# A helical minibinder against a JAB domain protein

The target is a JAB domain-containing protein from Gammaproteobacteria, possibly a single domain of it. The site considered here combines exposed helices with neighbouring strands and loops, and the binder is a 68-residue minibinder with two helices.

Target sequence: MVKLTLPAEWRVRLIDELERAGSHEIGGIVMGEQLAPGEFRIAEMTFQRRGGLVASFVRNAKWALYSLCNFFSRTEHRYQQFNYLGEWHSHPLFAPAPSKRDHATMIDLTCHGETGANFLILMIARLDASRSLEGSVTVYLPNGTVGAGILRDDESLGRRGRAIE

Starting binder: DIKKVLKKLRKDEKKFMKELYAFAFDLQNNYSKYSDEELPKKEKKKLKKMEKQFDKLLKRVEKELKKQ

Computed backbone of the complex, before any changes:
């Protein structure tokens, strides 16, 4: 079971971006830190409009590449601990879960035999009417297995800013 | 036609994202050899190739938009 922690700073940023996007879908890539086997923390997300003009979609893909390379540089090329985890996007008008098309896309990305892919995640997010974040995590394995993951807030890390050292 | 261009670009985007995933996981699988180094020469070459593919796609899109 994959556990994915959404740190407070990224949760705040995500809520702001979702509110600003309104009914428009946004999304991007998710890069993270491995905390333990099957346990990850989001270390960076990108925020891009989906379904826009053709030129903007091509620019979004180029931005994802540069964002990933910048992430590797900032994490000192520790690829086993800090790496690409998958994608996220919003469902502003729908359930915060993958559609049939989402599943098919992710299965295709994981199963069609490119070397190096071990698993991919898809995080789906939305805001409810009270500006509360709802989300889901789904894990896709190379053998076609699809499993549910757990999206967690940073509560398990306690109150770091309050600790007396 | 813009519809045809959009279909082709979505197909090309999917292929690009597959290459990005493969690039990231190739680094992860081979990382034990490169833990304290910048991207290996082989991986830098892959990155440049991906950038070139991407720039070609962008130029094609811009050309097709001029026809509208």
């Amino acid at each position: 079971m994959v556990k994915l922690t959404l740190p407070a700073e990224w949760r705040v940023r995500l809520i702001d971006e979702l509110e600003r996007a309104g009914s428009h879908e946004i999304g991007g890539i998710v890069m993270g830190e491995q905390l333990a086997p099957g346990e990850f923390r989001i270390a960076e997300m990108t925020f891009q409009r989906r379904g826009g003009l053709v030129a903007s979609f091509v620019r979004n893909a180029k931005w994802a590449l540069y964002s990933l390379c910048n992430f590797f540089s900032r994490t000192e090329h520790r690829y086993q601990q800090f790496n690409y985890l998958g994608e996220w996007h919003s469902h502003p008008l729908f359930a915060p879960a993958p559609s049939k098309r989402d599943h098919a896309t992710m299965i295709d990305l994981t199963c069609h035999g490119e070397t190096g892919a071990n698993f991919l995640i898809l995080m789906i997010a939305r805001l409810d009417a009270s500006r509360s974040l709802e989300g889901s995590v789904t894990v896709y394995l190379p053998n076609g297995t699809v499993g549910a993951g757990i999206l967690r807030d940073d509560e398990s890390l306690g109150r770091r800013g309050r600790a007396i050292e | 036609d813009i519809k045809k261009v959009l279909k082709k670009l979505r197909k090309d985007e999917k292929k690009f994202m597959k290459e990005l995933y493969a690039f990231a996981f190739d680094l992860q699988n081979n990382y034990s050899k490169y833990s304290d180094e910048e991207l290996p020469k082989k991986e830098k070459k892959k990155l440049k190739k991906m950038e070139k593919q991407f720039d070609k796609l962008l130029k094609r899109v811009e050309k097709e938009l001029k026809k509208q």

All structures and binding changes below are computational predictions, not experimental observations. Each trial mutates the best design so far, called the reference, and is compared with it.

## Positions along the two binder helices

The first trial makes Glu51Arg/Val61Ile in helix 2. The starting binder cannot be placed reliably on the target, so neither residue has assignable partners. With these mutations, the predicted complex weakens. Its placement is still uncertain, leaving no structural explanation.

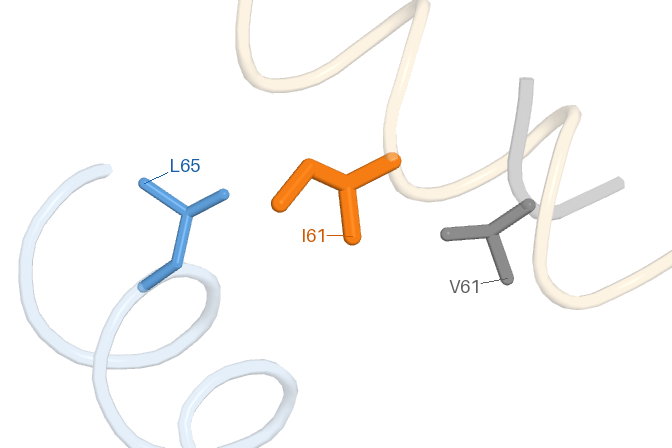
Val61Ile near target Leu65, binders superposed, with the old side chain gray, the new one orange and target residues blue. Here and below, any dashes link polar atoms that lie close in one sampled model; the text goes by what most predictions agree on, which may be fewer bonds.

Next comes Lys18Asp/Glu51Gln, one mutation in each helix, again without known contacts. The binder underperforms the reference in the prediction and remains unplaced. Both trials so far replace binder Glu51, but neither isolates its effect.

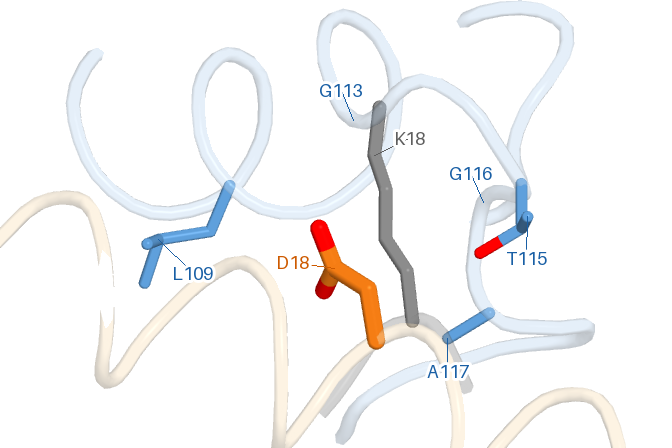
Lys18Asp, binders superposed, with target Leu109, Thr115 and Ala117.

Tyr31Val exchanges an aromatic ring in helix 1, its partners undefined, for a small branched side chain. The result is a looser predicted binder than the reference. Without a trustworthy pose, we cannot say why.

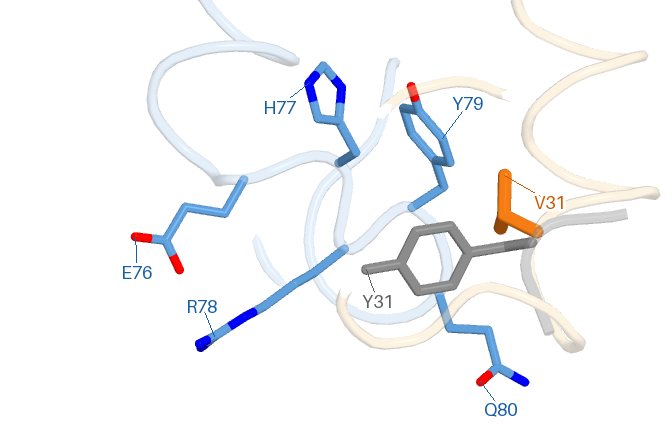
Tyr31Val beside the target segment from Glu76 to Gln80.

Pro40Ile changes a helix 2 residue, likewise without assignable contacts. This binder is predicted to bind far more tightly, and it becomes the reference. It now adopts a defined pose, with Ile40 against target His77. Proline lacks the amide hydrogen used in helical hydrogen bonds, so isoleucine may steady the helix while also giving the histidine ring a nonpolar surface to lie on.

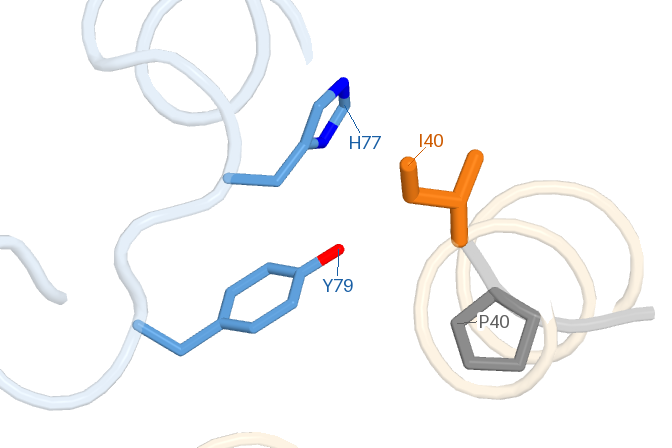
Pro40Ile with target His77 and Tyr79.

## The target surfaces around Tyr79 and Leu109

Consider Leu27Phe/Leu39Phe. Binder Leu27, in helix 1, touches target Phe72 and Tyr79, while Leu39 meets the same tyrosine from helix 2. Predicted affinity is greatly lowered, and the binder no longer has a reliable placement. Two added rings may overcrowd this patch, though the trial cannot apportion the damage.

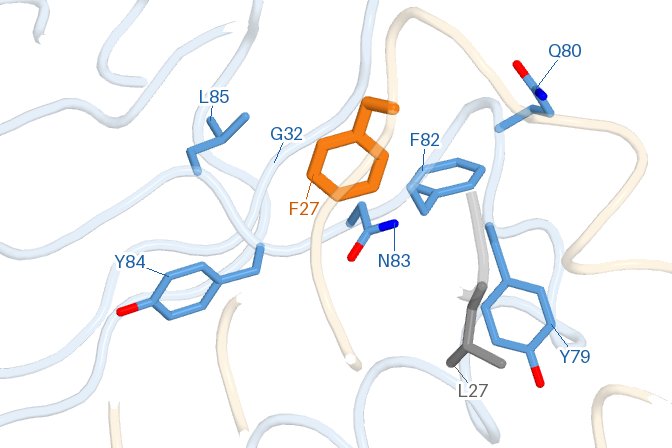
Leu27Phe, binders superposed, with target Tyr79, Gln80, Asn83 and Tyr84.

Phe25Tyr adds a hydroxyl to a helix 1 ring that rests on target Thr115 and Ala117. Owing to this mutation, the modelled complex weakens. The tyrosine keeps target Ala117 but trades Thr115 for Asn118. No hydrogen bond appears, so the hydroxyl may be giving up water without finding a replacement partner.

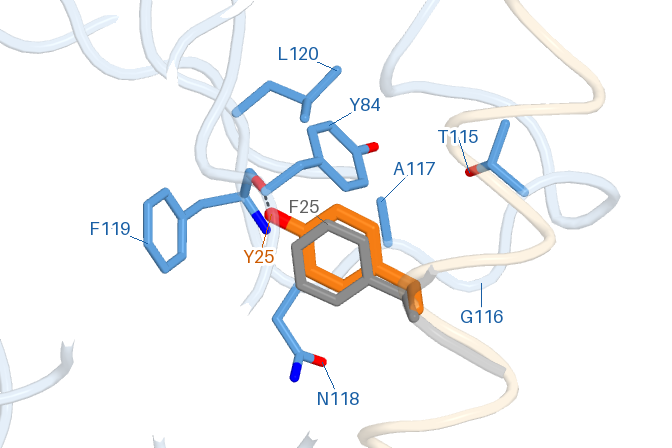
Phe25Tyr with target Tyr84 and the stretch from Thr115 to Leu120.

Lys18Leu removes a helix 1 lysine that lies against target Asp108 and Leu109 and forms a salt bridge with the aspartate. The variant is predicted to underperform the reference. Leucine touches target Leu109 and His112, but the salt bridge is gone. Elsewhere, binder Phe16 and Phe23 gain packing, while Arg10 leaves target Phe57 and Gln28 loses a hydrogen bond to target Gln80. The lost interactions plausibly outweigh the added nonpolar contact.

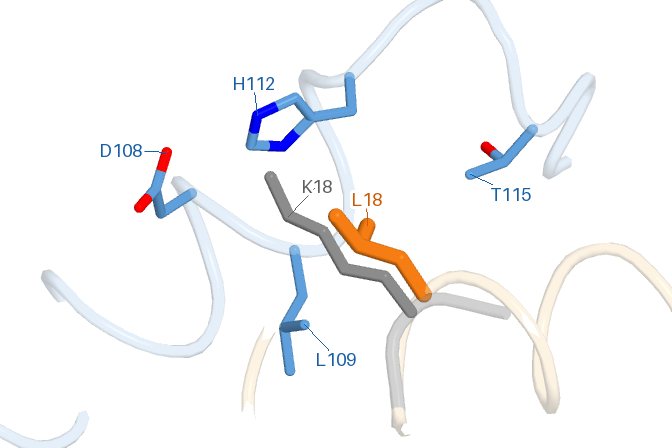
Lys18Leu with target Asp108, Leu109, His112 and Thr115.

## The target's Leu65 helix and Tyr84 strand

Phe54Leu shrinks a helix 2 side chain that sits on target Ala61, Lys62 and Leu65. The result is a tighter predicted binder, so the mutation joins Pro40Ile in the reference. Leu54 retains target Ala61 and Lys62 and releases Leu65, while binder Phe16 now reaches target Ala61 and Leu65. The smaller side chain may let the two binder helices share this surface more comfortably.

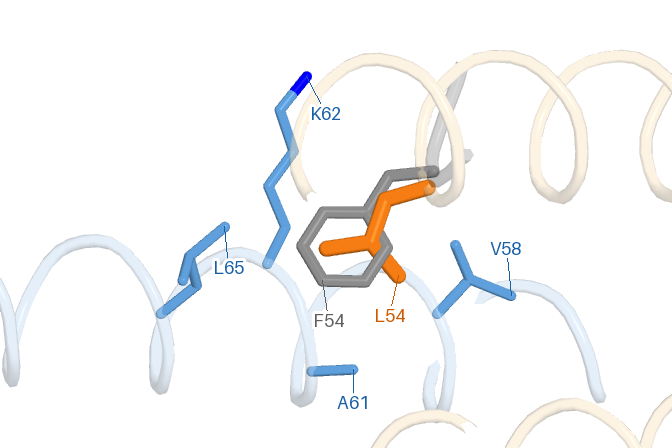
Phe54Leu with target Val58, Ala61, Lys62 and Leu65.

Ala24Asn/Phe25Ile alters neighbours in helix 1. Binder Ala24 lies on target Tyr84 and hydrogen-bonds through its backbone to target Asn83, and in this reference Phe25 contacts target Asn118 and Leu120. The variant is expected to bind far more loosely. Asn24 still touches the tyrosine but lacks the hydrogen bond, and Ile25 keeps only target Asn118. Despite some new contacts elsewhere, binder Leu20 also comes off target Leu65 and Leu68. Helix 1 seems to be poorly seated, and either mutation could be responsible.

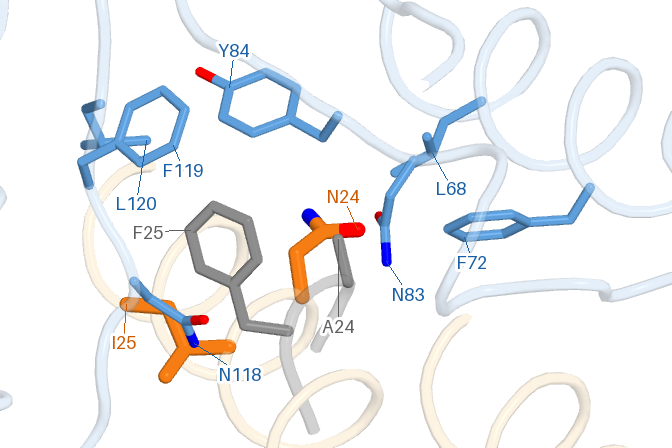
Ala24Asn/Phe25Ile with target Asn83, Tyr84, Asn118 and Leu120.

## From target Leu65 through the Tyr79 loop to Tyr84

Now take Leu39Val, which shortens the helix 2 leucine resting on target Tyr79. Computed affinity falls far below that of the reference. Valine still meets the tyrosine, as binder Tyr31 now does, but binder Gln28 loses its hydrogen bond to the backbone of target Gln80. These changes hardly explain so large a drop, although valine's shorter reach and lower helix propensity may contribute.

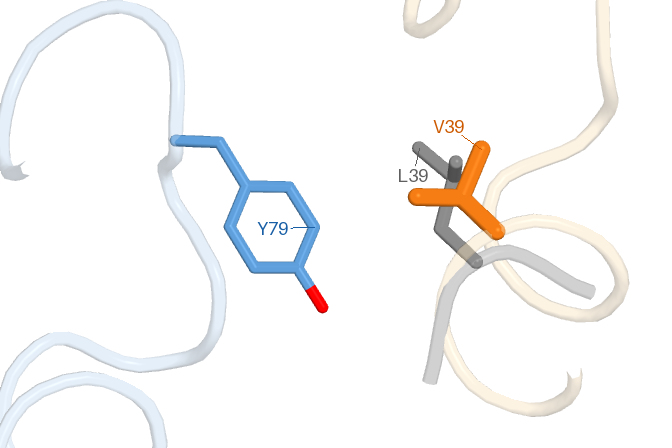
Leu39Val with target Tyr79.

Leu27Phe is then tried alone, replacing the leucine that contacts target Phe72 and Tyr79. With this single mutation, the predicted complex weakens sharply. The new ring keeps only target Tyr79. Binder Phe23 and Tyr31 gain contacts, but Leu20 leaves target Leu68, Glu43 stops packing against target Tyr79, and the Gln28 hydrogen bond disappears again. Phenylalanine is probably too bulky here, which could also account for the earlier Leu27Phe/Leu39Phe result.

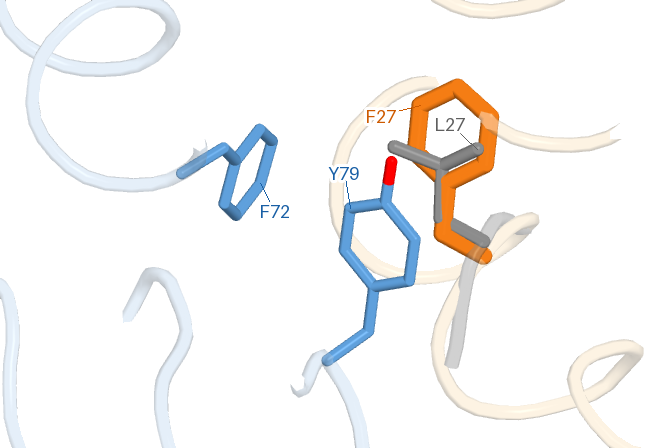
Leu27Phe with target Phe72 and Tyr79.

Leu47Val trims a helix 2 residue spanning target Leu65, Tyr66 and Cys69. In the prediction, this binder performs about like the reference, which is retained. Valine gives up the tyrosine but holds the other two partners, and that apparently suffices. The same substitution can thus be costly at binder position 39 and tolerated at 47.

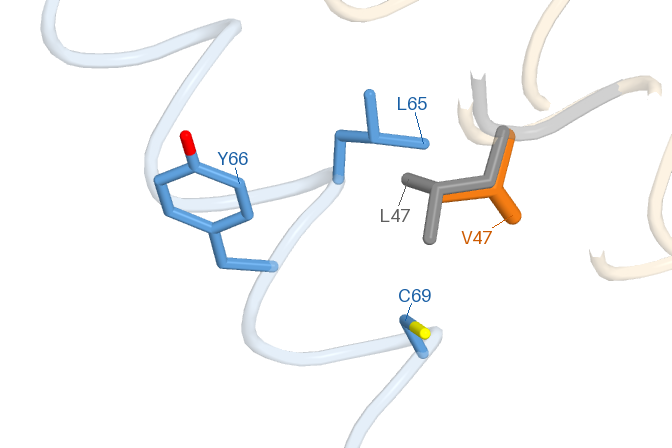
Leu47Val with target Leu65, Tyr66 and Cys69.

Ala24Gly deletes the methyl group lying on target Tyr84, beside the backbone hydrogen bond to target Asn83. The resulting binder is predicted to be much looser than the reference. Glycine preserves the hydrogen bond but loses the packing, and the pose shifts. New backbone hydrogen bonds form to target Asn118, while binder Lys18 loses its salt bridge and Leu20 exchanges target Leu65 for Tyr84. Alanine probably serves as both a close-fitting spacer and a good helix former, and glycine is neither.

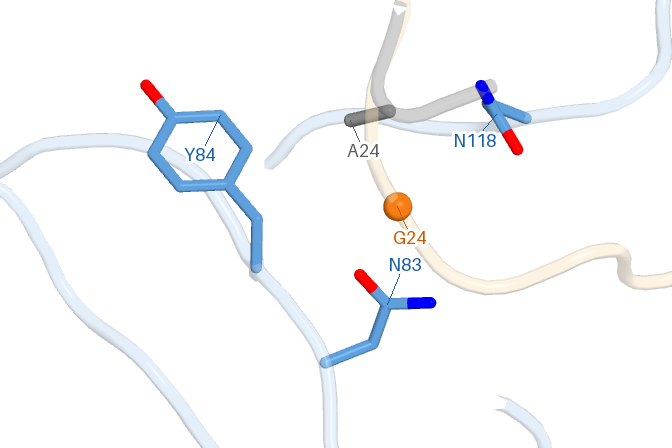
Ala24Gly, binders superposed, with target Asn83, Tyr84 and Asn118.

## Binder helix 1 near target Leu109 and Phe57

Met17Arg/Ala22Asn changes two helix 1 residues. Binder Met17 only grazes target Ile29, Tyr84, Glu87 and Leu109, and Ala22 has no consistent partner. The variant is predicted to bind more tightly, and both mutations enter the reference. Arg17 forms a salt bridge with target Glu87 and lies along Leu109, whereas Asn22 just brushes target His112. Nearby, binder Lys18, Leu20 and Phe23 gain packing, Leu6 and Phe16 lose some, and Tyr21 gives up a hydrogen bond to target Tyr84. The new charge pair is an attractive explanation, but neither mutation is tested alone.

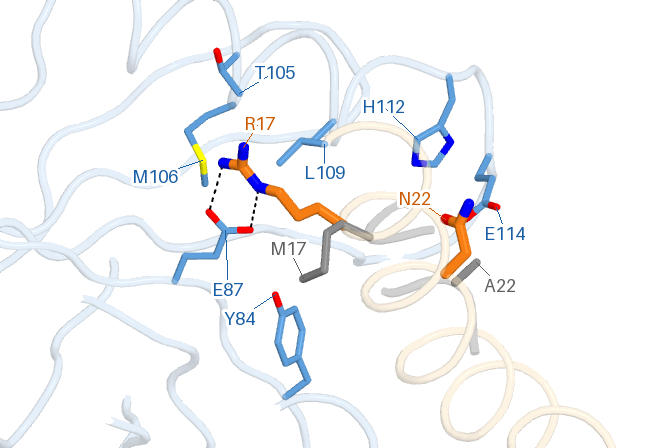
Met17Arg/Ala22Asn with target Tyr84, Glu87, Leu109 and His112.

Consider Glu13Ser/Lys14Leu, a turn earlier in the helix. Binder Glu13 leans on target Phe57, and Lys14 makes marginal contact with target Asp108 and Leu109. Predicted affinity is essentially unchanged, so the pair is not adopted. Ser13 still reaches the phenylalanine, and Leu14 settles against target Leu109. Either these charges matter little or the two effects cancel.

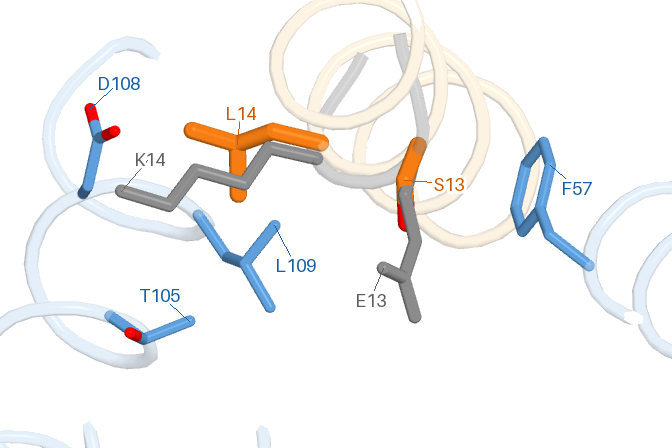
Glu13Ser/Lys14Leu with target Phe57, Thr105, Asp108 and Leu109.

Leu9Phe/Tyr31Asn acts near opposite ends of helix 1, where Leu9 touches target Val54 and Phe57, and Tyr31 rests on target Gln80. Owing to this pair, the modelled complex weakens greatly. Phe9 adds target Val58 to its partners, but Asn31 makes no lasting contact. Binder Phe23 loses target Leu65, while Leu47 loses its packing and Glu51 its hydrogen bond with target Tyr66. The larger ring may displace the binder, the missing tyrosine may loosen its other end, or both.

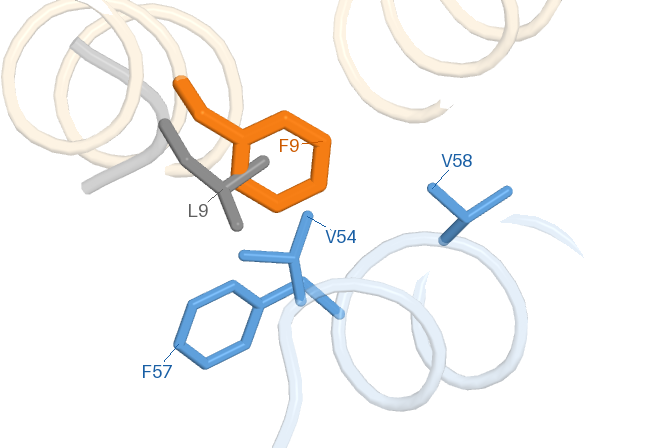
Leu9Phe with target Val54, Phe57 and Val58.

## The whole interface

The best design carries Met17Arg/Ala22Asn/Pro40Ile/Phe54Leu. It has a confidently modelled interface and is predicted to bind far better than the starting binder.

Final binder: DIKKVLKKLRKDEKKFRKELYNFAFDLQNNYSKYSDEELIKKEKKKLKKMEKQLDKLLKRVEKELKKQ

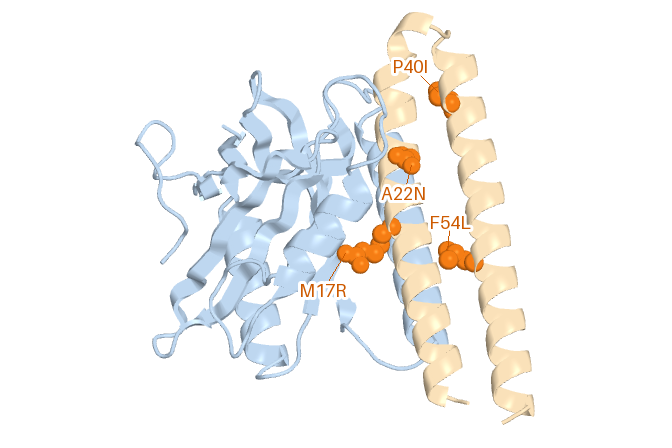
The final complex, with the target pale blue, the binder pale orange and side chains that differ from the start as orange spheres.

The predictions favor a continuous nonpolar face against the target surface from Val54 to Phe72. Binder Leu9, Phe16, Leu20 and Phe23 supply it from helix 1, and Leu47, Met50, Leu54, Leu57, Leu58 and Val61 from helix 2. Fit appears to matter more than bulk: leucine is preferred to phenylalanine at 54, and valine is tolerated at 47.

Around target His77, Tyr79 and Tyr84, the favored binder has leucines at 27 and 39, isoleucine instead of proline at 40, and alanine at 24. Beside the target's Asn118 loop, phenylalanine is preferred to tyrosine at binder position 25.

Polar contacts border this core. Binder Arg17, introduced together with Asn22, pairs with target Glu87, and binder Asp55 with target Lys62. Binder Gln28, Asn29 and Glu51 hydrogen-bond to target Asn83, Asn118 and Tyr66 respectively, and binder Glu43 to target His77 and Tyr79. Lysine is favored over leucine at binder position 18, although the final model shows it against target Leu109 and His112, without its earlier salt bridge.

The predictions argue most clearly against phenylalanine at binder position 27, valine at 39 and glycine at 24. Ala24Asn/Phe25Ile and Leu9Phe/Tyr31Asn are also strongly disfavored as pairs. Each of these disturbs contacts beyond the mutated residues, which suggests that a side chain suits this target only if it lets the rest of the binder stay seated.